Engineer: The target is a bacterial SnoaL-like domain-containing protein, with this sequence: MTTTDATSNVTTTGHTNSSTASAHAGAATAATTTTAATTVASTAATTAASTEQTRAVVTEYLRRVADPEQGPREIAAVYAEQVDWQIAPNPAVPWIRPRSTRADVEGHWVELAEHTVAGEGGASIDVIVVEGADAVLTGQLHGTVRATGKTFRSPFALRLTVEGGEITRHHICEDSLAIAAACTRD

The starting minibinder is: MTRKERMKEDLLEFHKIFFESQLKQVKQLYEAAGSGADRAEIMRRRARAVAQYELNVAKVLAA

Analyst: Every structure and effect on binding here is a prediction, plausible perhaps, but not measured.

Engineer: What does Q25→Y do in the binder's first helix?

Analyst: It is computed to be favorable, so this mutant becomes the reference, the design that further replacements are made on and compared with. Glutamine lies against target V10 and T12, whereas tyrosine meets target P68 in a shifted pose. Aromatic rings often stack well on proline, which may contribute.

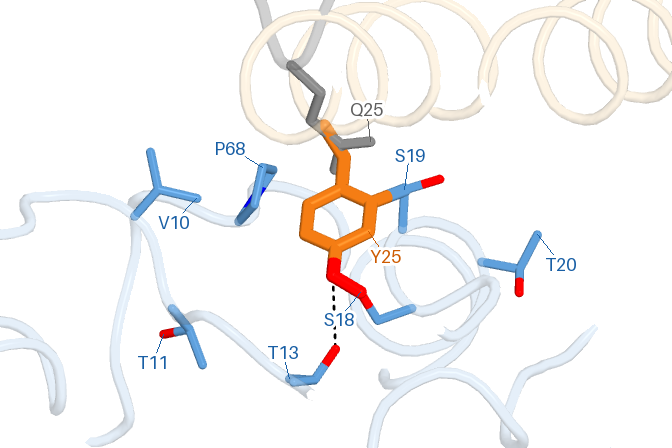
Q25→Y is shown with the old side chain in gray, the new one in orange and target residues, including V10 and P68, in blue. In every panel, a dashed line is a polar contact in that particular model; only those that persist from model to model count as bonds in the text.

Engineer: And E41→H, in the second helix?

Analyst: That is computed to be unfavorable, and E41 stays. Neither side chain has a lasting contact with the target. The binder moves and its D10 loses contact with target I128, but nothing local explains why.

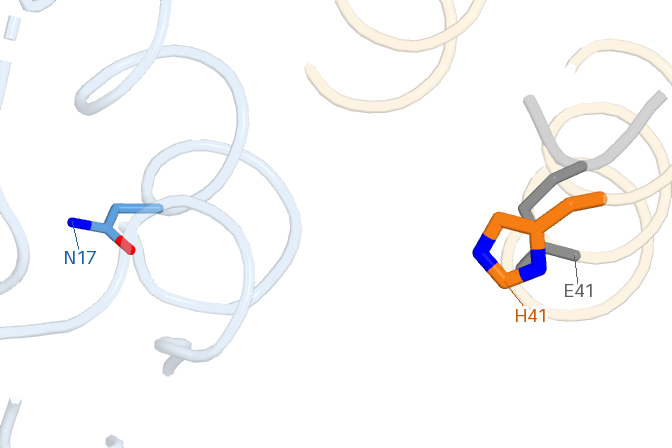
E41→H is shown with target N17.

Engineer: How does I17→V fare, back in the first helix?

Analyst: It is computed to be strongly unfavorable. Isoleucine rests against target R63, and with valine no binding pose is reliably predicted. Valine is only one carbon smaller, so the extra reach toward the arginine may matter.

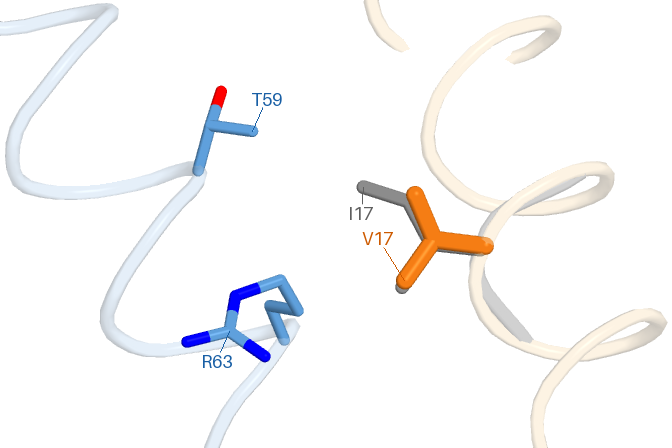
I17→V is laid onto the reference pose beside target T59 and R63.

Engineer: What about K24→L?

Analyst: This replacement is also computed to be highly unfavorable. Lysine forms salt bridges with target D67 and E69 and lies against P68 and E69. The leucine mutant cannot be placed with confidence, probably because it has no positive charge to pair with that acidic loop.

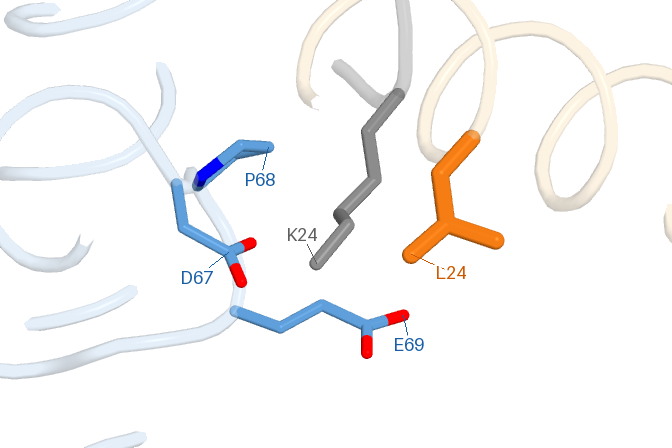
K24→L appears with target D67, P68 and E69.

Engineer: What happens with S21→D?

Analyst: The effect is computed to be very unfavorable. Serine sits against target A66 and hydrogen-bonds to its backbone, while aspartate leaves the pose uncertain. A larger, charged group may fit poorly there, especially near the target's acidic D67.

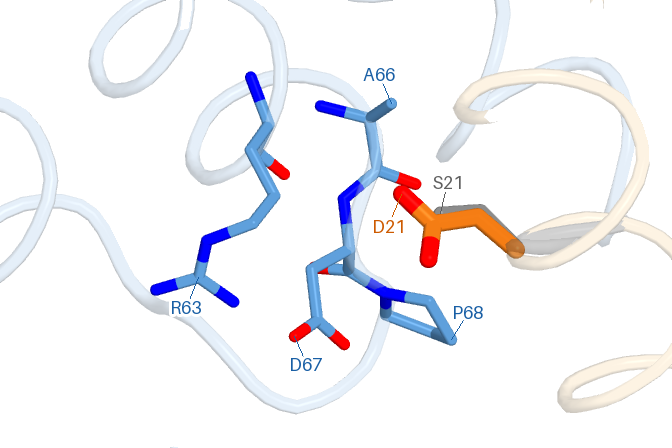
S21→D is overlaid on the reference pose with target R63, A66, D67 and P68.

Engineer: And Q28→D?

Analyst: It is computed to be unfavorable by a wide margin. Glutamine touches target V10 and P68 and hydrogen-bonds to E69, but the mutant has no dependable pose. Aspartate is shorter, cannot donate that bond and may be repelled by E69.

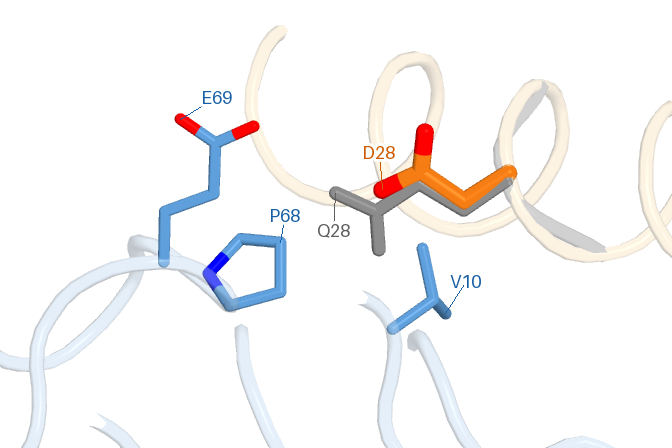
Q28→D is laid onto the reference pose near target V10, P68 and E69.

Engineer: How does Y25→F compare?

Analyst: Phenylalanine is computed to be strongly unfavorable, so tyrosine stays. The pose changes, and the ring that rested on target P68 now only grazes it and target S19. The hydroxyl may help seat the ring, although no hydrogen-bond partner is evident.

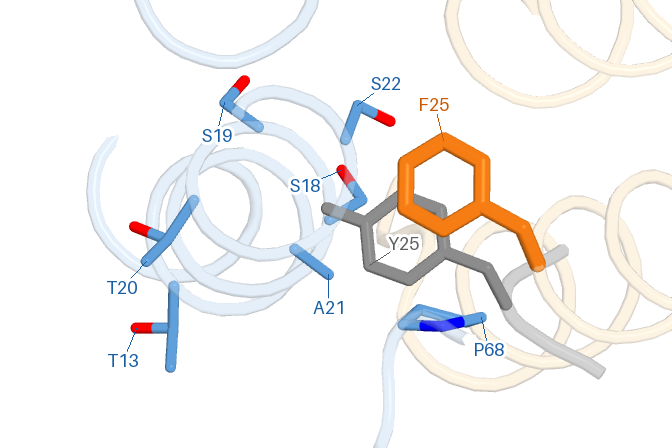
Y25→F is shown among target residues including S19 and P68.

Engineer: What does Q22→E do?

Analyst: It is computed to be strongly favorable and joins Y25 in the reference. Glutamine has no stable partner, whereas glutamate lies against H15 in a target loop, perhaps because a carboxylate suits histidine. As the binder resettles, its Y25 gains target G119, and its R45, in the second helix, hydrogen-bonds to the G119 backbone. Binder M7 trades target V129 for V127, and binder L11 loses target I128. The benefit may come from this wider rearrangement.

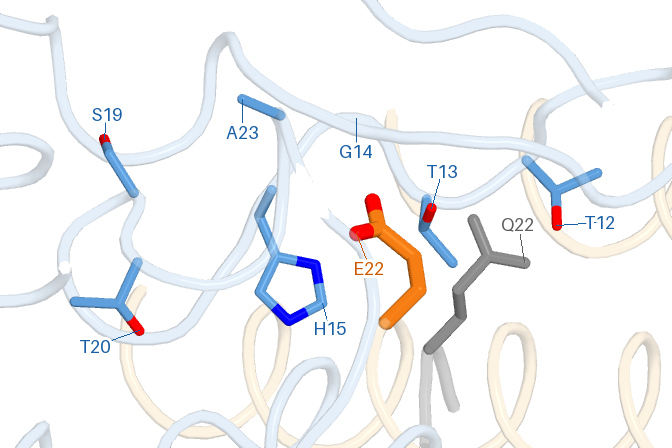
Q22→E is shown with target residues including T12, G14 and H15.

Engineer: And Y25→R on that reference?

Analyst: Arginine is computed to be very unfavorable. Tyrosine contacts target P68 and G119, but arginine only brushes P68. In the altered pose, binder M7 loses target V127 and binder F14 loses target I125. A flexible, charged chain apparently cannot match the fit of tyrosine's ring and hydroxyl.

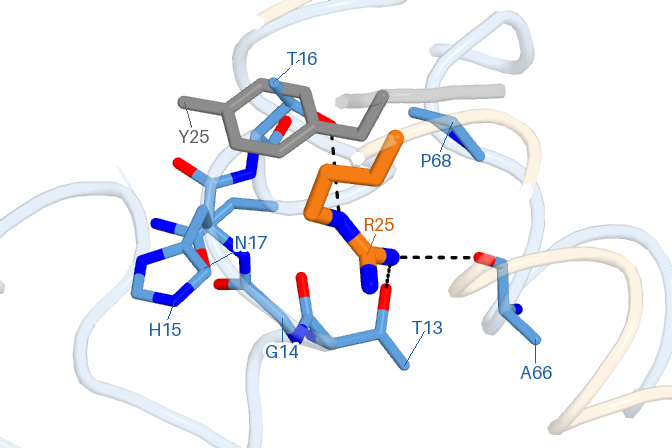
Y25→R appears with target residues including H15, A66 and P68.

Engineer: What comes of E13→Y?

Analyst: This mutant is computed to be highly unfavorable. A salt bridge with target R63 gives way to contact with T59 on the same helix. The binder shifts, its D10 no longer nestles against target R55 and I128, and its Q28 leaves target P68. The ring seems a poor exchange for the charge pair.

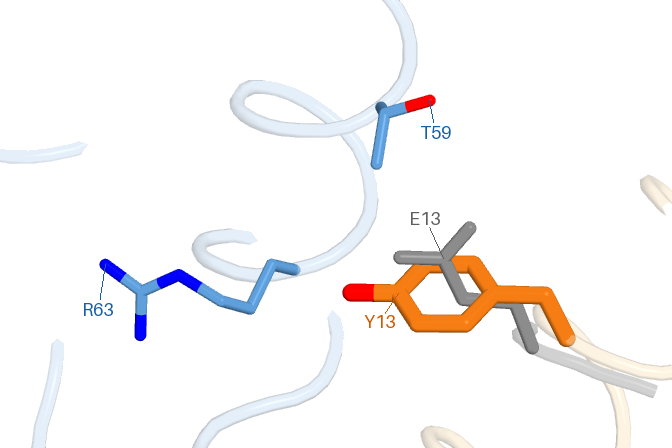
E13→Y is shown with target T59 and R63.

Engineer: What about A63→Y, at the binder's C-terminus?

Analyst: It is computed to be neutral, and alanine is kept. Neither residue holds on to the target, which probably explains the indifference. The pose shifts and binder Y25 picks up target N17, without a net benefit.

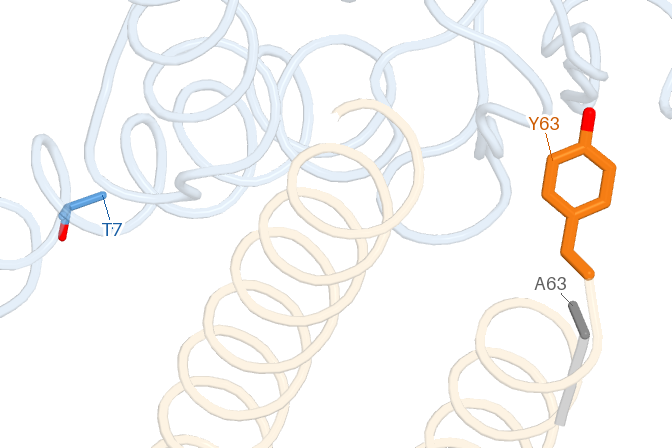
Binder A63→Y is shown with target T7.

Engineer: How does R6→Q fare, early in the first helix?

Analyst: The change is computed to make little difference, so R6 stays. Arginine forms a salt bridge with target E52 but also lies against the positively charged target R55. Glutamine, in a shifted pose, keeps the R55 contact without the attraction or the repulsion, so the two losses may cancel.

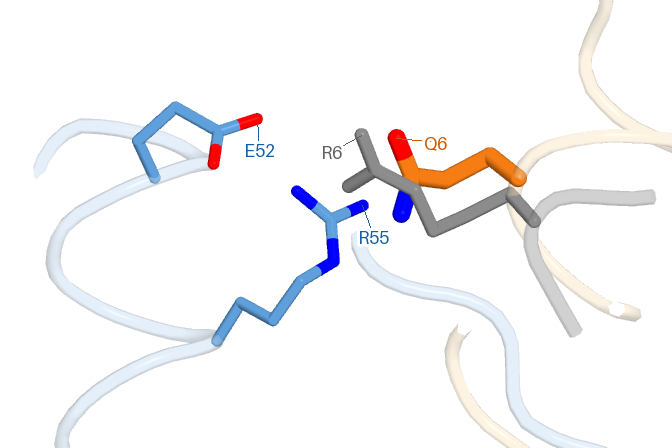
R6→Q appears beside target E52 and R55.

Engineer: And R6→Y?

Analyst: That one is computed to be strongly unfavorable. Tyrosine loses the bridge to target E52 and hardly reaches R55, while the binder moves and its M7 leaves target V127. Glutamine gives up the same bridge harmlessly, so the bulky, rigid ring is the likelier problem.

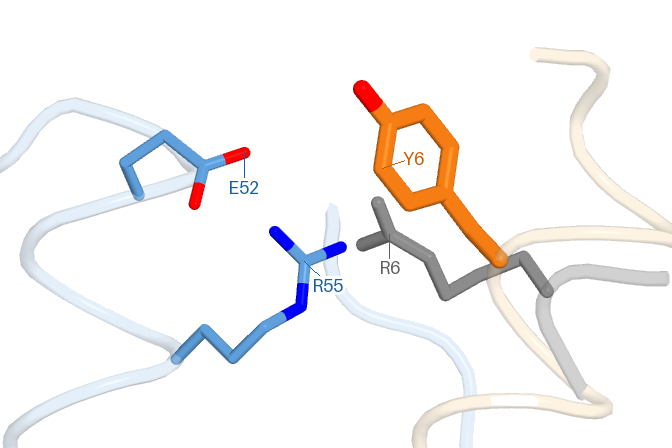
R6→Y is shown with target E52 and R55.

Engineer: What does F14→T do?

Analyst: Threonine is computed to be favorable and enters the reference alongside E22 and Y25. Phenylalanine contacts T59 and L62 on the target's helix and I125 and I128 on its strand. Threonine keeps all but T59, though binder M7 loses target V127 as the pose adjusts. A smaller, branched side chain may let the helix settle better on this hydrophobic patch.

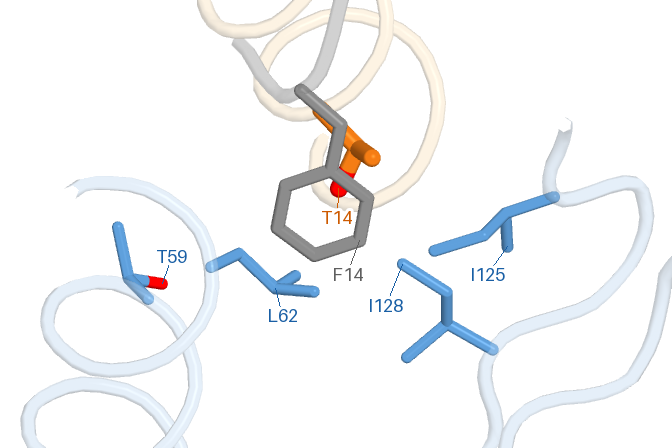
F14→T is shown with target T59, L62, I125 and I128.

Engineer: And L11→S, one helical turn away?

Analyst: It is computed to be unfavorable. Leucine covers I125, D126 and I128 on the target's strand, whereas serine only skims the last two. The binder shifts and its T14 loses target L62. Serine is probably too short and polar for this surface.

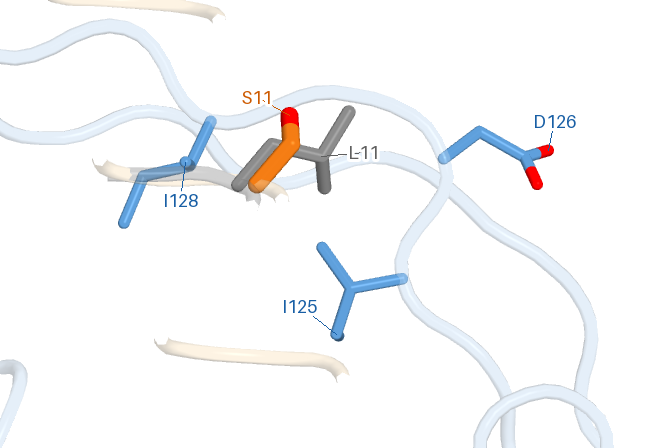
L11→S appears with target I125, D126 and I128.

Engineer: How does R6→M compare?

Analyst: Methionine is computed to be about neutral and is not adopted. In the current reference, arginine lies against target R55 without the E52 bridge. Methionine touches both only lightly in a shifted pose, so relief from repulsion may offset the looser contact.

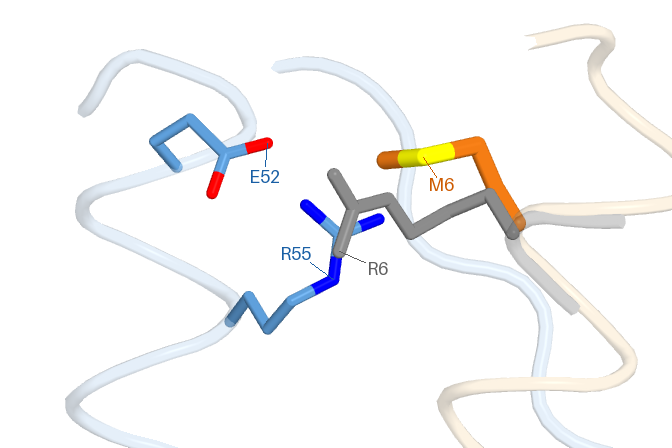
R6→M is shown beside target E52 and R55.

Engineer: What happens with S21→I?

Analyst: This replacement is computed to be unfavorable. Serine now simply rests on target A66, while isoleucine also reaches R63 and D67, and binder Q28 regains its hydrogen bond to target E69. However, binder T14 loses target L62 and I125, and binder K24 loses its bridge to target D67. The added bulk seems to lever the helix away from more useful contacts.

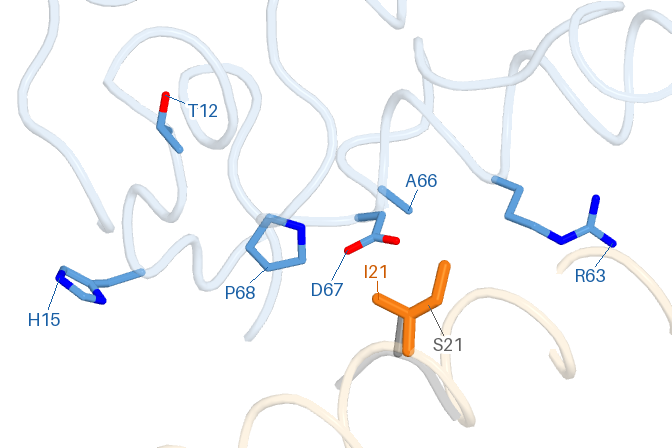
S21→I is shown with target residues including R63, A66 and D67.

Engineer: And R48→K, in the second helix?

Analyst: It is computed to leave things essentially unchanged, so R48 stays. Arginine grazes target D5, and lysine lies against target T4 after a shift in pose. Keeping the charge while exchanging these contacts appears to matter little.

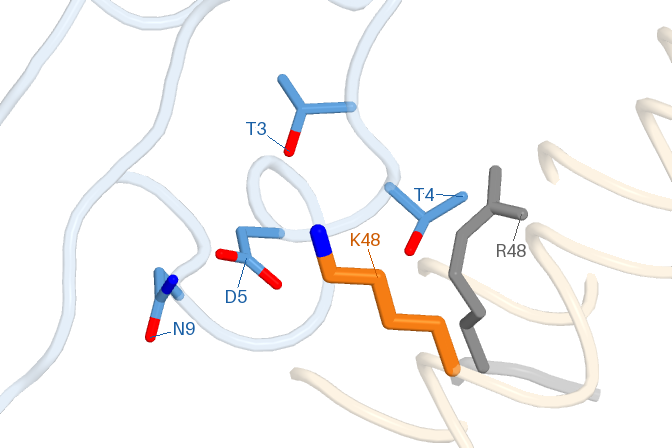
R48→K appears with target T3, T4, D5 and N9.

Engineer: Which design ranks highest overall?

Analyst: The mutant Q22→E + Q25→Y + F14→T, which is computed to be far more favorable than the start and has a confidently predicted interface. Its sequence is: MTRKERMKEDLLETHKIFFESELKYVKQLYEAAGSGADRAEIMRRRARAVAQYELNVAKVLAA

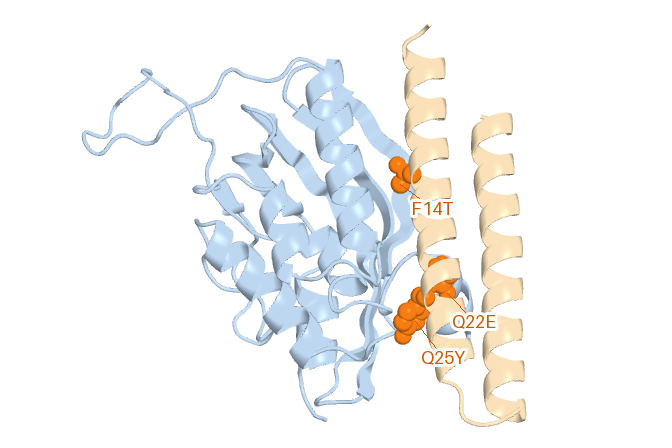
The whole final complex is shown with the target in pale blue, the binder in pale orange and the side chains that differ from the start as orange spheres.

Engineer: What does this target want from a binder?

Analyst: The predictions favor an interface carried mainly by the first helix. Against the target's hydrophobic L62, I125 and I128, they prefer leucine to serine at binder position 11 and compact threonine to phenylalanine at 14. Further along, they favor isoleucine at 17 against target R63 and a small, uncharged serine at 21 against target A66. For the target's D67, P68 and E69 loop, the preferences are positive lysine at 24, tyrosine at 25 and glutamine at 28.

Glutamate is favored at binder positions 13 and 22, although neither keeps a steady contact in the final model. Binder D10, F18, R45 and Q52 do contact the target there, but no mutant tests their importance.

The predictions tolerate glutamine or methionine at binder position 6, lysine at 48 and tyrosine at 63. They argue against tyrosine at 6 or 13, shortening 11 or 17, bulk at 21, aspartate at 21 or 28, leucine at 24, phenylalanine or arginine at 25, and histidine at 41.